Researcher: The target is a type II toxin-antitoxin system VapC family toxin from Bacteroidota.

Target sequence: MGQRFLMDSNVLIDFVAQTIPEKGFLYVQNIIDNEFLIPTVVKIEVLGFNGNFPELMSKMREFVSLATLLPLEDLVVDETINLRRNSKRIKLGDAIIAATALVHQLVLITRNTQDFKNIPGLSFINAHEL

Starting nanobody, with both chains numbered sequentially: DVQLVESGGGLVQAGGSLRLSCAASGFTFSFSNMYWGRQAPGKGREWVSFIFTVLDLKAYASSVKGRFTISRDNAKNTLYLQMNNLKPEDTALYYCAKATGLELLAYSSWGQGTQVTVSS

Computed backbone of the complex, before any changes:
Amino acid sequence: MGQRFLMDSNVLIDFVAQTIPEKGFLYVQNIIDNEFLIPTVVKIEVLGFNGNFPELMSKMREFVSLATLLPLEDLVVDETINLRRNSKRIKLGDAIIAATALVHQLVLITRNTQDFKNIPGLSFINAHEL
Amino acid sequence: DVQLVESGGGLVQAGGSLRLSCAASGFTFSFSNMYWGRQAPGKGREWVSFIFTVLDLKAYASSVKGRFTISRDNAKNTLYLQMNNLKPEDTALYYCAKATGLELLAYSSWGQGTQVTVSS
Repeated sequence: MGQRFLMDSNVLIDFVAQTIPEKGFLYVQNIIDNEFLIPTVVKIEVLGFNGNFPELMSKMREFVSLATLLPLEDLVVDETINLRRNSKRIKLGDAIIAATALVHQLVLITRNTQDFKNIPGLSFINAHEL
Repeated sequence: DVQLVESGGGLVQAGGSLRLSCAASGFTFSFSNMYWGRQAPGKGREWVSFIFTVLDLKAYASSVKGRFTISRDNAKNTLYLQMNNLKPEDTALYYCAKATGLELLAYSSWGQGTQVTVSS
């Protein structure tokens, strides 16, 4: 009932780091508590860095494991291809994120709205600015 | 702006205990990851302990593990460091900081610190 949301990597990182202003933090927390959706590429981006304590990485894996992973299925692949053909500047990761949101009719939560503003049909919210 | 005021330092004999406090204002304390660091004379800053709320994670530097305990009181906007079985090598300026990311020693501000001096 109502809007459904997809989380971008920067929002997850900032949520865990508690660097989202309070109104946006509570907004994201409510989304996560109800339906925590991420695309495959976001899991890769969040867990694919190195340079922190093993305890931190273990806790990050636990947190991400709470999410429902939306796979890079054929419909998402096809839409990613379409987005890449229609925009020479979109990065592959961003195209996969946008395509996942479009295919599943989700509102993208992201800090980097300028990366997505020219994608037709994509709805997004910057939680850092609420 | 973020303000952090450390207290509770002093001179203590080896084997003794101290409890440090960090009074926080200018931000939502309960929605912030916090840590303690220290700087001994002539040395760089090192992290001592951190507390991350969303991840439910408390961690300690190997040199203090088992002797120091980090805690927080959100009602009082105060971070604590209980230091037991103190050693001369714990002598340092101790400061608290608000984390600005998941990288240790990445912070936006910290106070002037509170001196801890452990005599043998």

Modeller: Every structure and binding outcome here is computed, and none is measured.

Researcher: Does the V54T/G101F variant bind more tightly or more loosely than the starting nanobody?

Modeller: Far more loosely, by prediction. Binder Val54 in CDR2 rests against target Phe15, Val16, Gln18 and Phe25, while Gly101 in CDR3 grazes target Ala17 and Thr19. The variant has no reliable pose. A hydroxyl in a greasy patch or a ring in a tight space could be responsible.

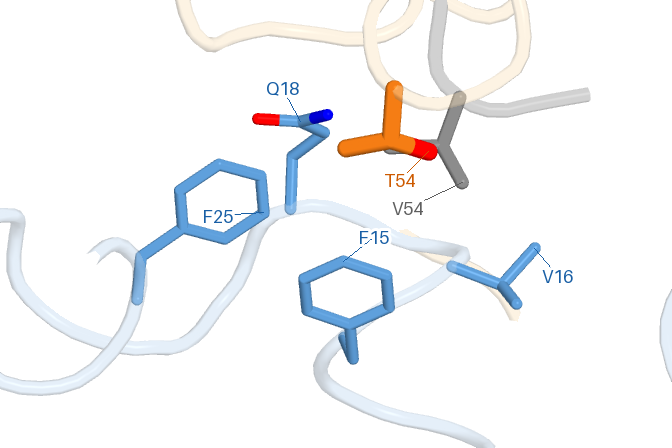
V54T, with the old side chain gray, the new one orange, and target Phe15, Val16, Gln18 and Phe25 blue. Only one of the repeated predictions is pictured each time, with dashes for its possible hydrogen bonds; the text counts only contacts that most of the models share.

Researcher: Is V54M/A99L bad news for binding?

Modeller: Yes, very bad news in the prediction, which cannot place the binder confidently. Methionine may be too long for valine's site. Binder Ala99 in CDR3 has no consistent target contact, but leucine there could disturb the loop.

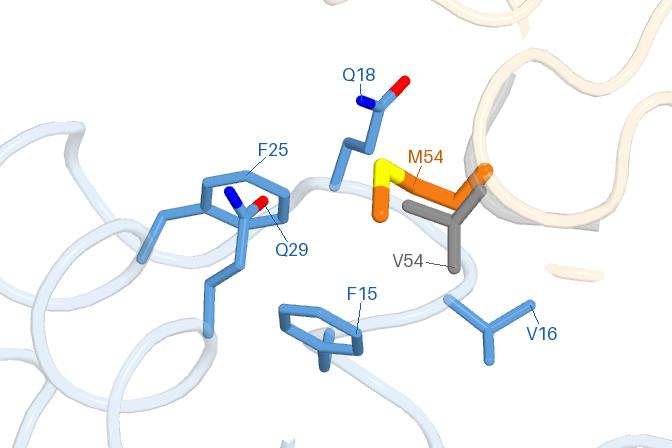
V54M beside target Phe15, Val16, Gln18 and Phe25.

Researcher: Does F50E/L55I hurt binding?

Modeller: No, it is predicted to help, and this becomes the working design. In CDR2, Glu50 gives up the old ring's contact with target Phe53, which binder Phe52 and Ala59 now meet. Binder Ile55 keeps leucine's contacts with target Val16 and Lys59 but loses Met60. Repacking around target Phe53 may explain the gain, though neither substitution can be credited alone.

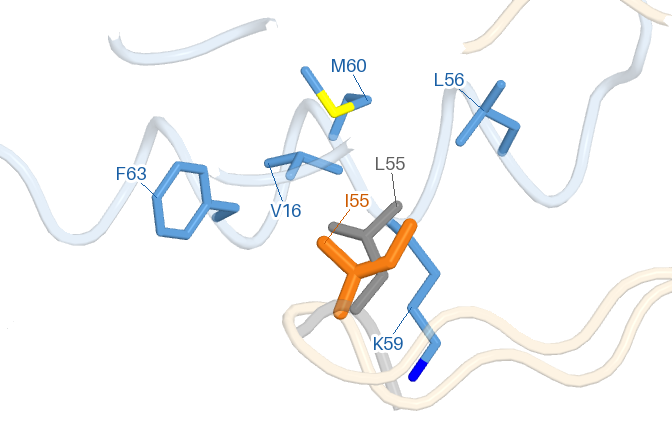
L55I among target Val16, Lys59 and Met60.

Researcher: Up, down or flat: where does F52R/T53S take binding?

Modeller: Sharply down, with no dependable predicted pose. In the working design, binder Phe52 lies against target Phe53 and Leu56, and binder Thr53 hydrogen-bonds to target Gln18. Arginine would bring charge to a hydrophobic surface, while serine keeps the hydroxyl but may position it less firmly.

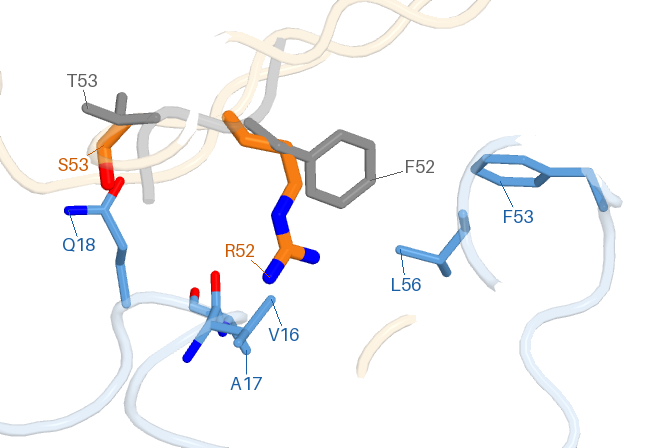
F52R/T53S laid onto the earlier pose, near target Gln18, Phe53 and Leu56.

Researcher: Does N33L/F52I compromise binding relative to the working design?

Modeller: Yes, severely, and the predicted complex becomes uncertain. Binder Asn33 in CDR1 hydrogen-bonds to the backbone of target Val16 and Ala17, which a leucine side chain cannot do. Isoleucine may also cover target Phe53 and Leu56 less well than a flat ring.

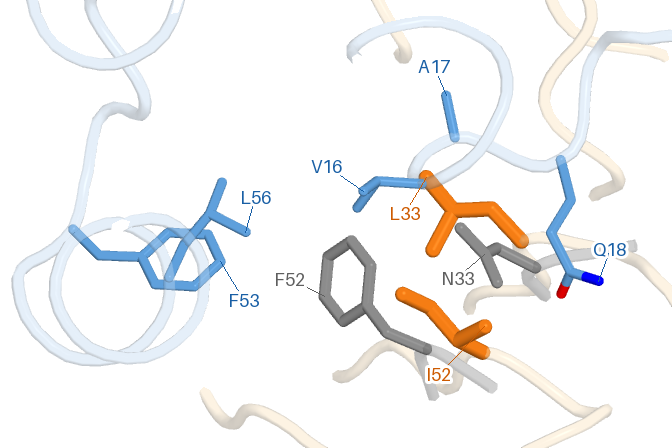
N33L/F52I laid onto the earlier pose, near target Val16, Ala17, Phe53 and Leu56.

Researcher: Does F31V/E103F make binding tighter or looser?

Modeller: Much looser, as modelled, with no convincing pose. Binder Phe31 in CDR1 lies along a target helix at Glu22, Phe25 and Leu26, a span valine may be too short to cover. Binder Glu103 in CDR3 meets target Phe49, but offering that residue an aromatic partner does not rescue the pair.

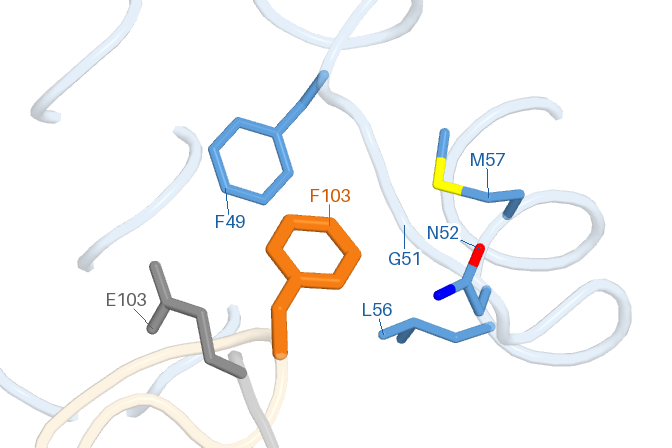
E103F near target Phe49, Gly51 and Asn52.

Researcher: Is F52I/V54S bad news?

Modeller: Yes, predicted binding is far worse, and the binder's placement is unclear. The ring against target Phe53 and Leu56 goes, and the valine against target Phe15, Val16 and Phe25 becomes small and polar. Both changes plausibly strip hydrophobic packing from CDR2.

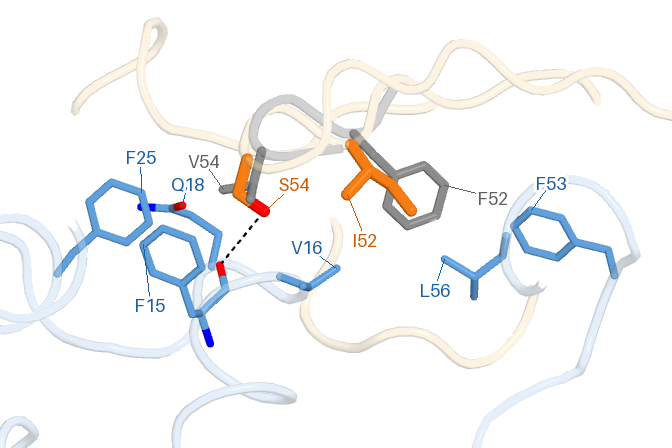
F52I/V54S with target Phe15, Val16, Phe25, Phe53 and Leu56.

Researcher: Does T28K/F31S hurt binding?

Modeller: Yes, it is expected to hurt. Binder Thr28 only brushes target Glu22, whereas Lys28 forms a salt bridge with it. However, binder Ser31 just skims target Gln18, losing the ring's packing against Glu22, Phe25 and Leu26. The new charge pair apparently cannot repay that loss.

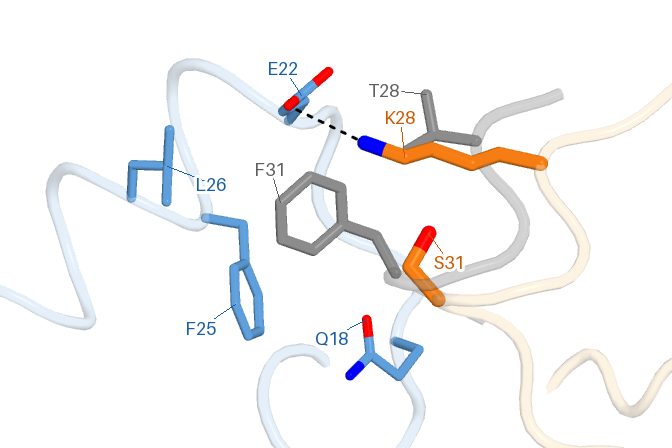
T28K/F31S beside target Gln18, Glu22, Phe25 and Leu26.

Researcher: Is binding up, down or flat with S30R/I55L?

Modeller: Up, by prediction, so this becomes the working design. Binder Ser30 in CDR1 hardly reaches target Gln18, while Arg30 makes a salt bridge with target Glu22, this time with binder Phe31 retained. Leu55 regains target Met60, although binder Leu102 loses it and binder Val54 loses target Gln18. The bridge may help, but its effect is not isolated.

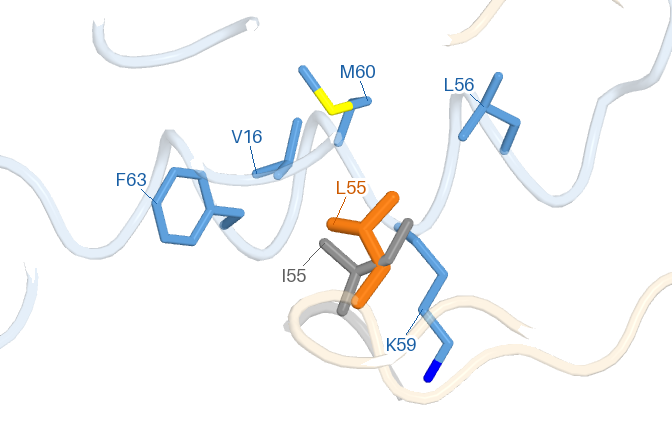
I55L among target Val16, Lys59 and Met60.

Researcher: Does G101L/E103R compromise binding?

Modeller: Yes, heavily, leaving no trustworthy predicted pose. Beforehand, binder Gly101 lightly touches target Ala17 and Thr19, and binder Glu103 grazes target Phe49. Such faint contacts explain little. The loop may need glycine's small size or flexibility, or may tolerate the charge reversal poorly.

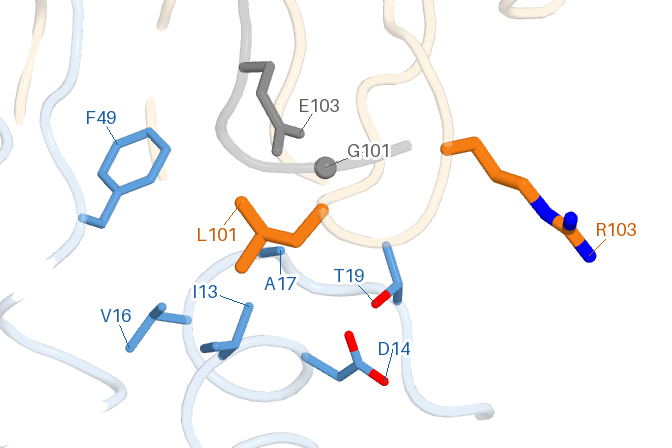
G101L/E103R laid onto the earlier pose, near target Ala17, Thr19 and Phe49.

Researcher: Does the F31R/N33L variant bind more tightly or more loosely?

Modeller: Far more loosely, according to a prediction that finds no settled pose. Binder Phe31 covers target Glu22, Phe25 and Leu26 and makes a backbone hydrogen bond to Gln18, and arginine probably suits that largely nonpolar patch poorly. Leucine also removes the amide that links binder Asn33 to the backbone of target Val16.

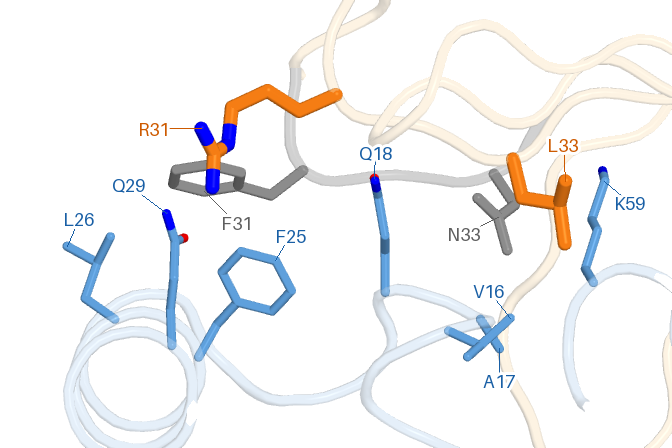
F31R/N33L near target Val16, Gln18, Phe25 and Leu26.

Researcher: Is R30S/N33A bad news for the binder?

Modeller: Yes, computed binding falls steeply, and the pose is unreliable. The side chains that bridge to target Glu22 and bond to the target's Val16 backbone both go. Earlier designs dock with binder Ser30, so losing Asn33 seems the likelier cause.

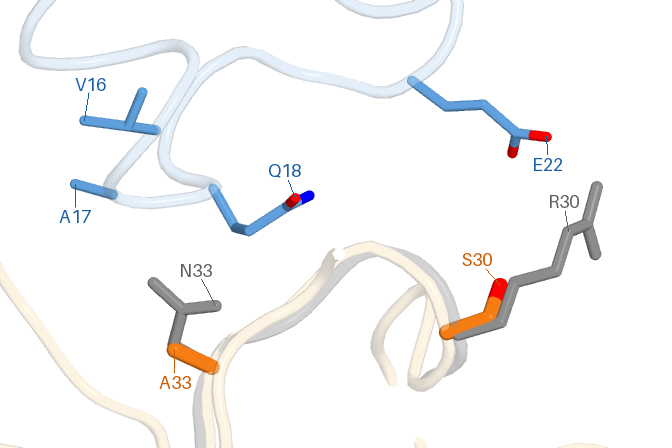
R30S/N33A laid onto the earlier pose, near target Val16, Gln18 and Glu22.

Researcher: Does L102I/L104I hurt binding?

Modeller: Yes, greatly, in the prediction. In CDR3, Ile102 still meets target Val16 and Ala17 and adds a backbone hydrogen bond to Asn52, while Ile104 keeps target Phe53 but loses Asn52. Binder Val54 regains target Gln18, and binder Phe52 leaves target Phe53. These modest shifts don't explain so large a drop, though branching nearer the backbone might strain the loop.

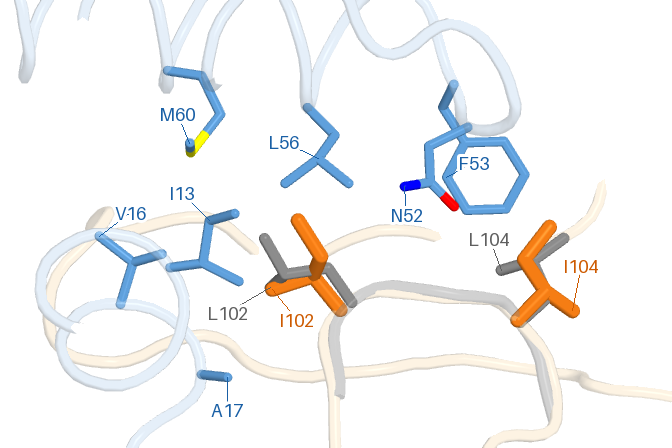
L102I/L104I with target Val16, Ala17, Asn52 and Phe53.

Researcher: Up, down or flat for L55M/L104N?

Modeller: Far down, as modelled, without a credible pose. Binder Leu55 sits against target Val16, Lys59 and Met60, and binder Leu104 against target Asn52 and Phe53. Flexible methionine may fit less snugly, and polar asparagine is probably a poor partner for that aromatic ring.

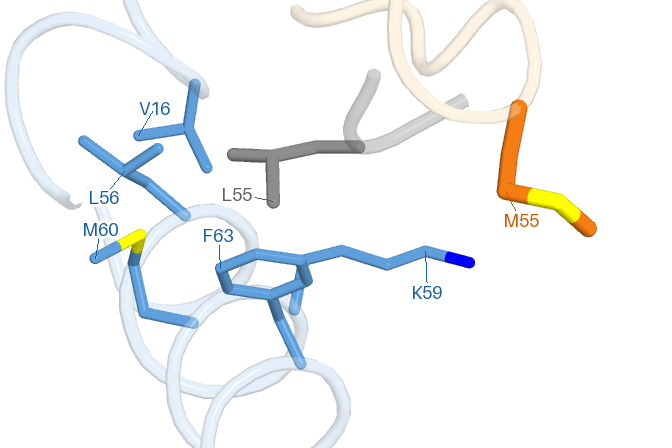
L55M laid onto the earlier pose, near target Val16, Lys59 and Met60.

Researcher: Does L55I/L105G compromise binding relative to the working design?

Modeller: No, it is a predicted improvement, and both substitutions are kept. Binder Ile55 holds target Val16 and Lys59, while target Met60 passes to binder Leu102. Binder Val54 gains target Phe63, and binder Trp47 and Phe52 lose target Phe53. Neither leucine nor glycine at CDR3 position 105 contacts the target consistently, so any effect there is presumably indirect, perhaps through loop shape.

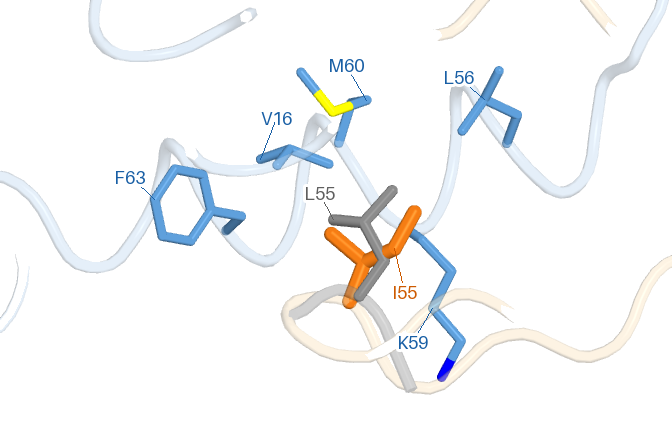
L55I among target Val16, Lys59, Met60 and Phe63.

Researcher: Is binding tighter or looser with V54F/I55L?

Modeller: Much looser, by prediction. Binder Phe54 keeps target Phe15, Val16 and Phe63 but trades Phe25 for packing and a backbone hydrogen bond at Gln18. Leu55 has the same partners as isoleucine, and binder framework Lys65 loses its salt bridge with target Glu55. Since earlier working designs tolerate Leu55, the bulky ring is the likelier problem.

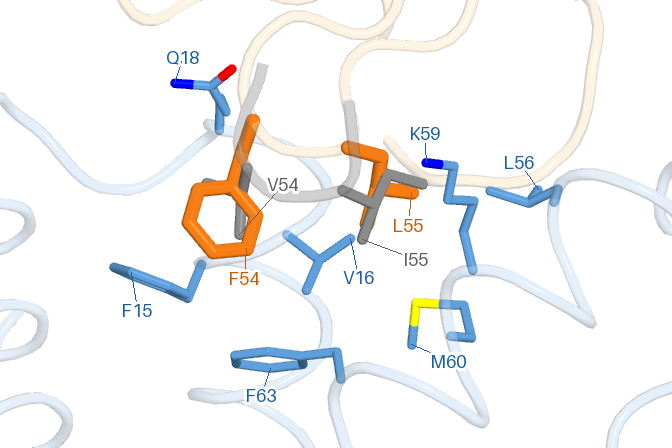
V54F/I55L with target Phe15, Val16, Gln18, Lys59 and Phe63.

Researcher: Which design ranks highest overall?

Modeller: The one carrying S30R/F50E/L55I/L105G. It has a confidently modelled interface and is predicted to bind far better than the start.

Its sequence: DVQLVESGGGLVQAGGSLRLSCAASGFTFRFSNMYWGRQAPGKGREWVSEIFTVIDLKAYASSVKGRFTISRDNAKNTLYLQMNNLKPEDTALYYCAKATGLELGAYSSWGQGTQVTVSS

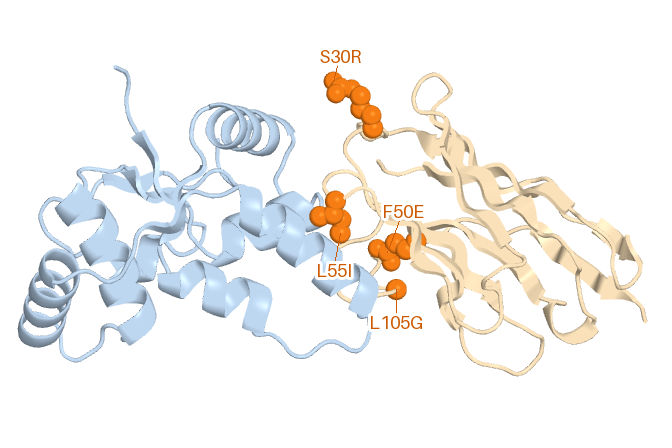
The whole final complex, with the target pale blue, the binder pale orange and side chains differing from the start as orange spheres.

Researcher: What does this target want from a binder?

Modeller: The predictions favor closely fitted hydrophobic side chains over its helices. That means an aromatic at binder position 31 against target Phe25 and Leu26, another at 52 against target Leu56, and a compact valine at 54 among target Phe15, Val16, Phe25 and Phe63. Binder position 55 accepts isoleucine or leucine, and nearby Leu57 covers target Glu55, Leu56 and Lys59. In CDR3, they favor Leu102 against target Val16, Ala17 and Met60, and Leu104 against target Phe53.

They also favor polar anchors: binder Asn33 to the target backbone at Val16 and Ala17, binder Thr53 to target Gln18, and binder Lys65 to target Glu55. Binder Arg30 bridges to target Glu22 when introduced, although binder Thr28 supplies the polar contact there in the final model.

Variants fare poorly in the predictions when they remove either aromatic ring, replace Asn33, enlarge Gly101, alter Leu102 and Leu104, or make binder position 54 larger or polar. Because the substitutions come in pairs, each preference is an inference, firmest where several variants agree.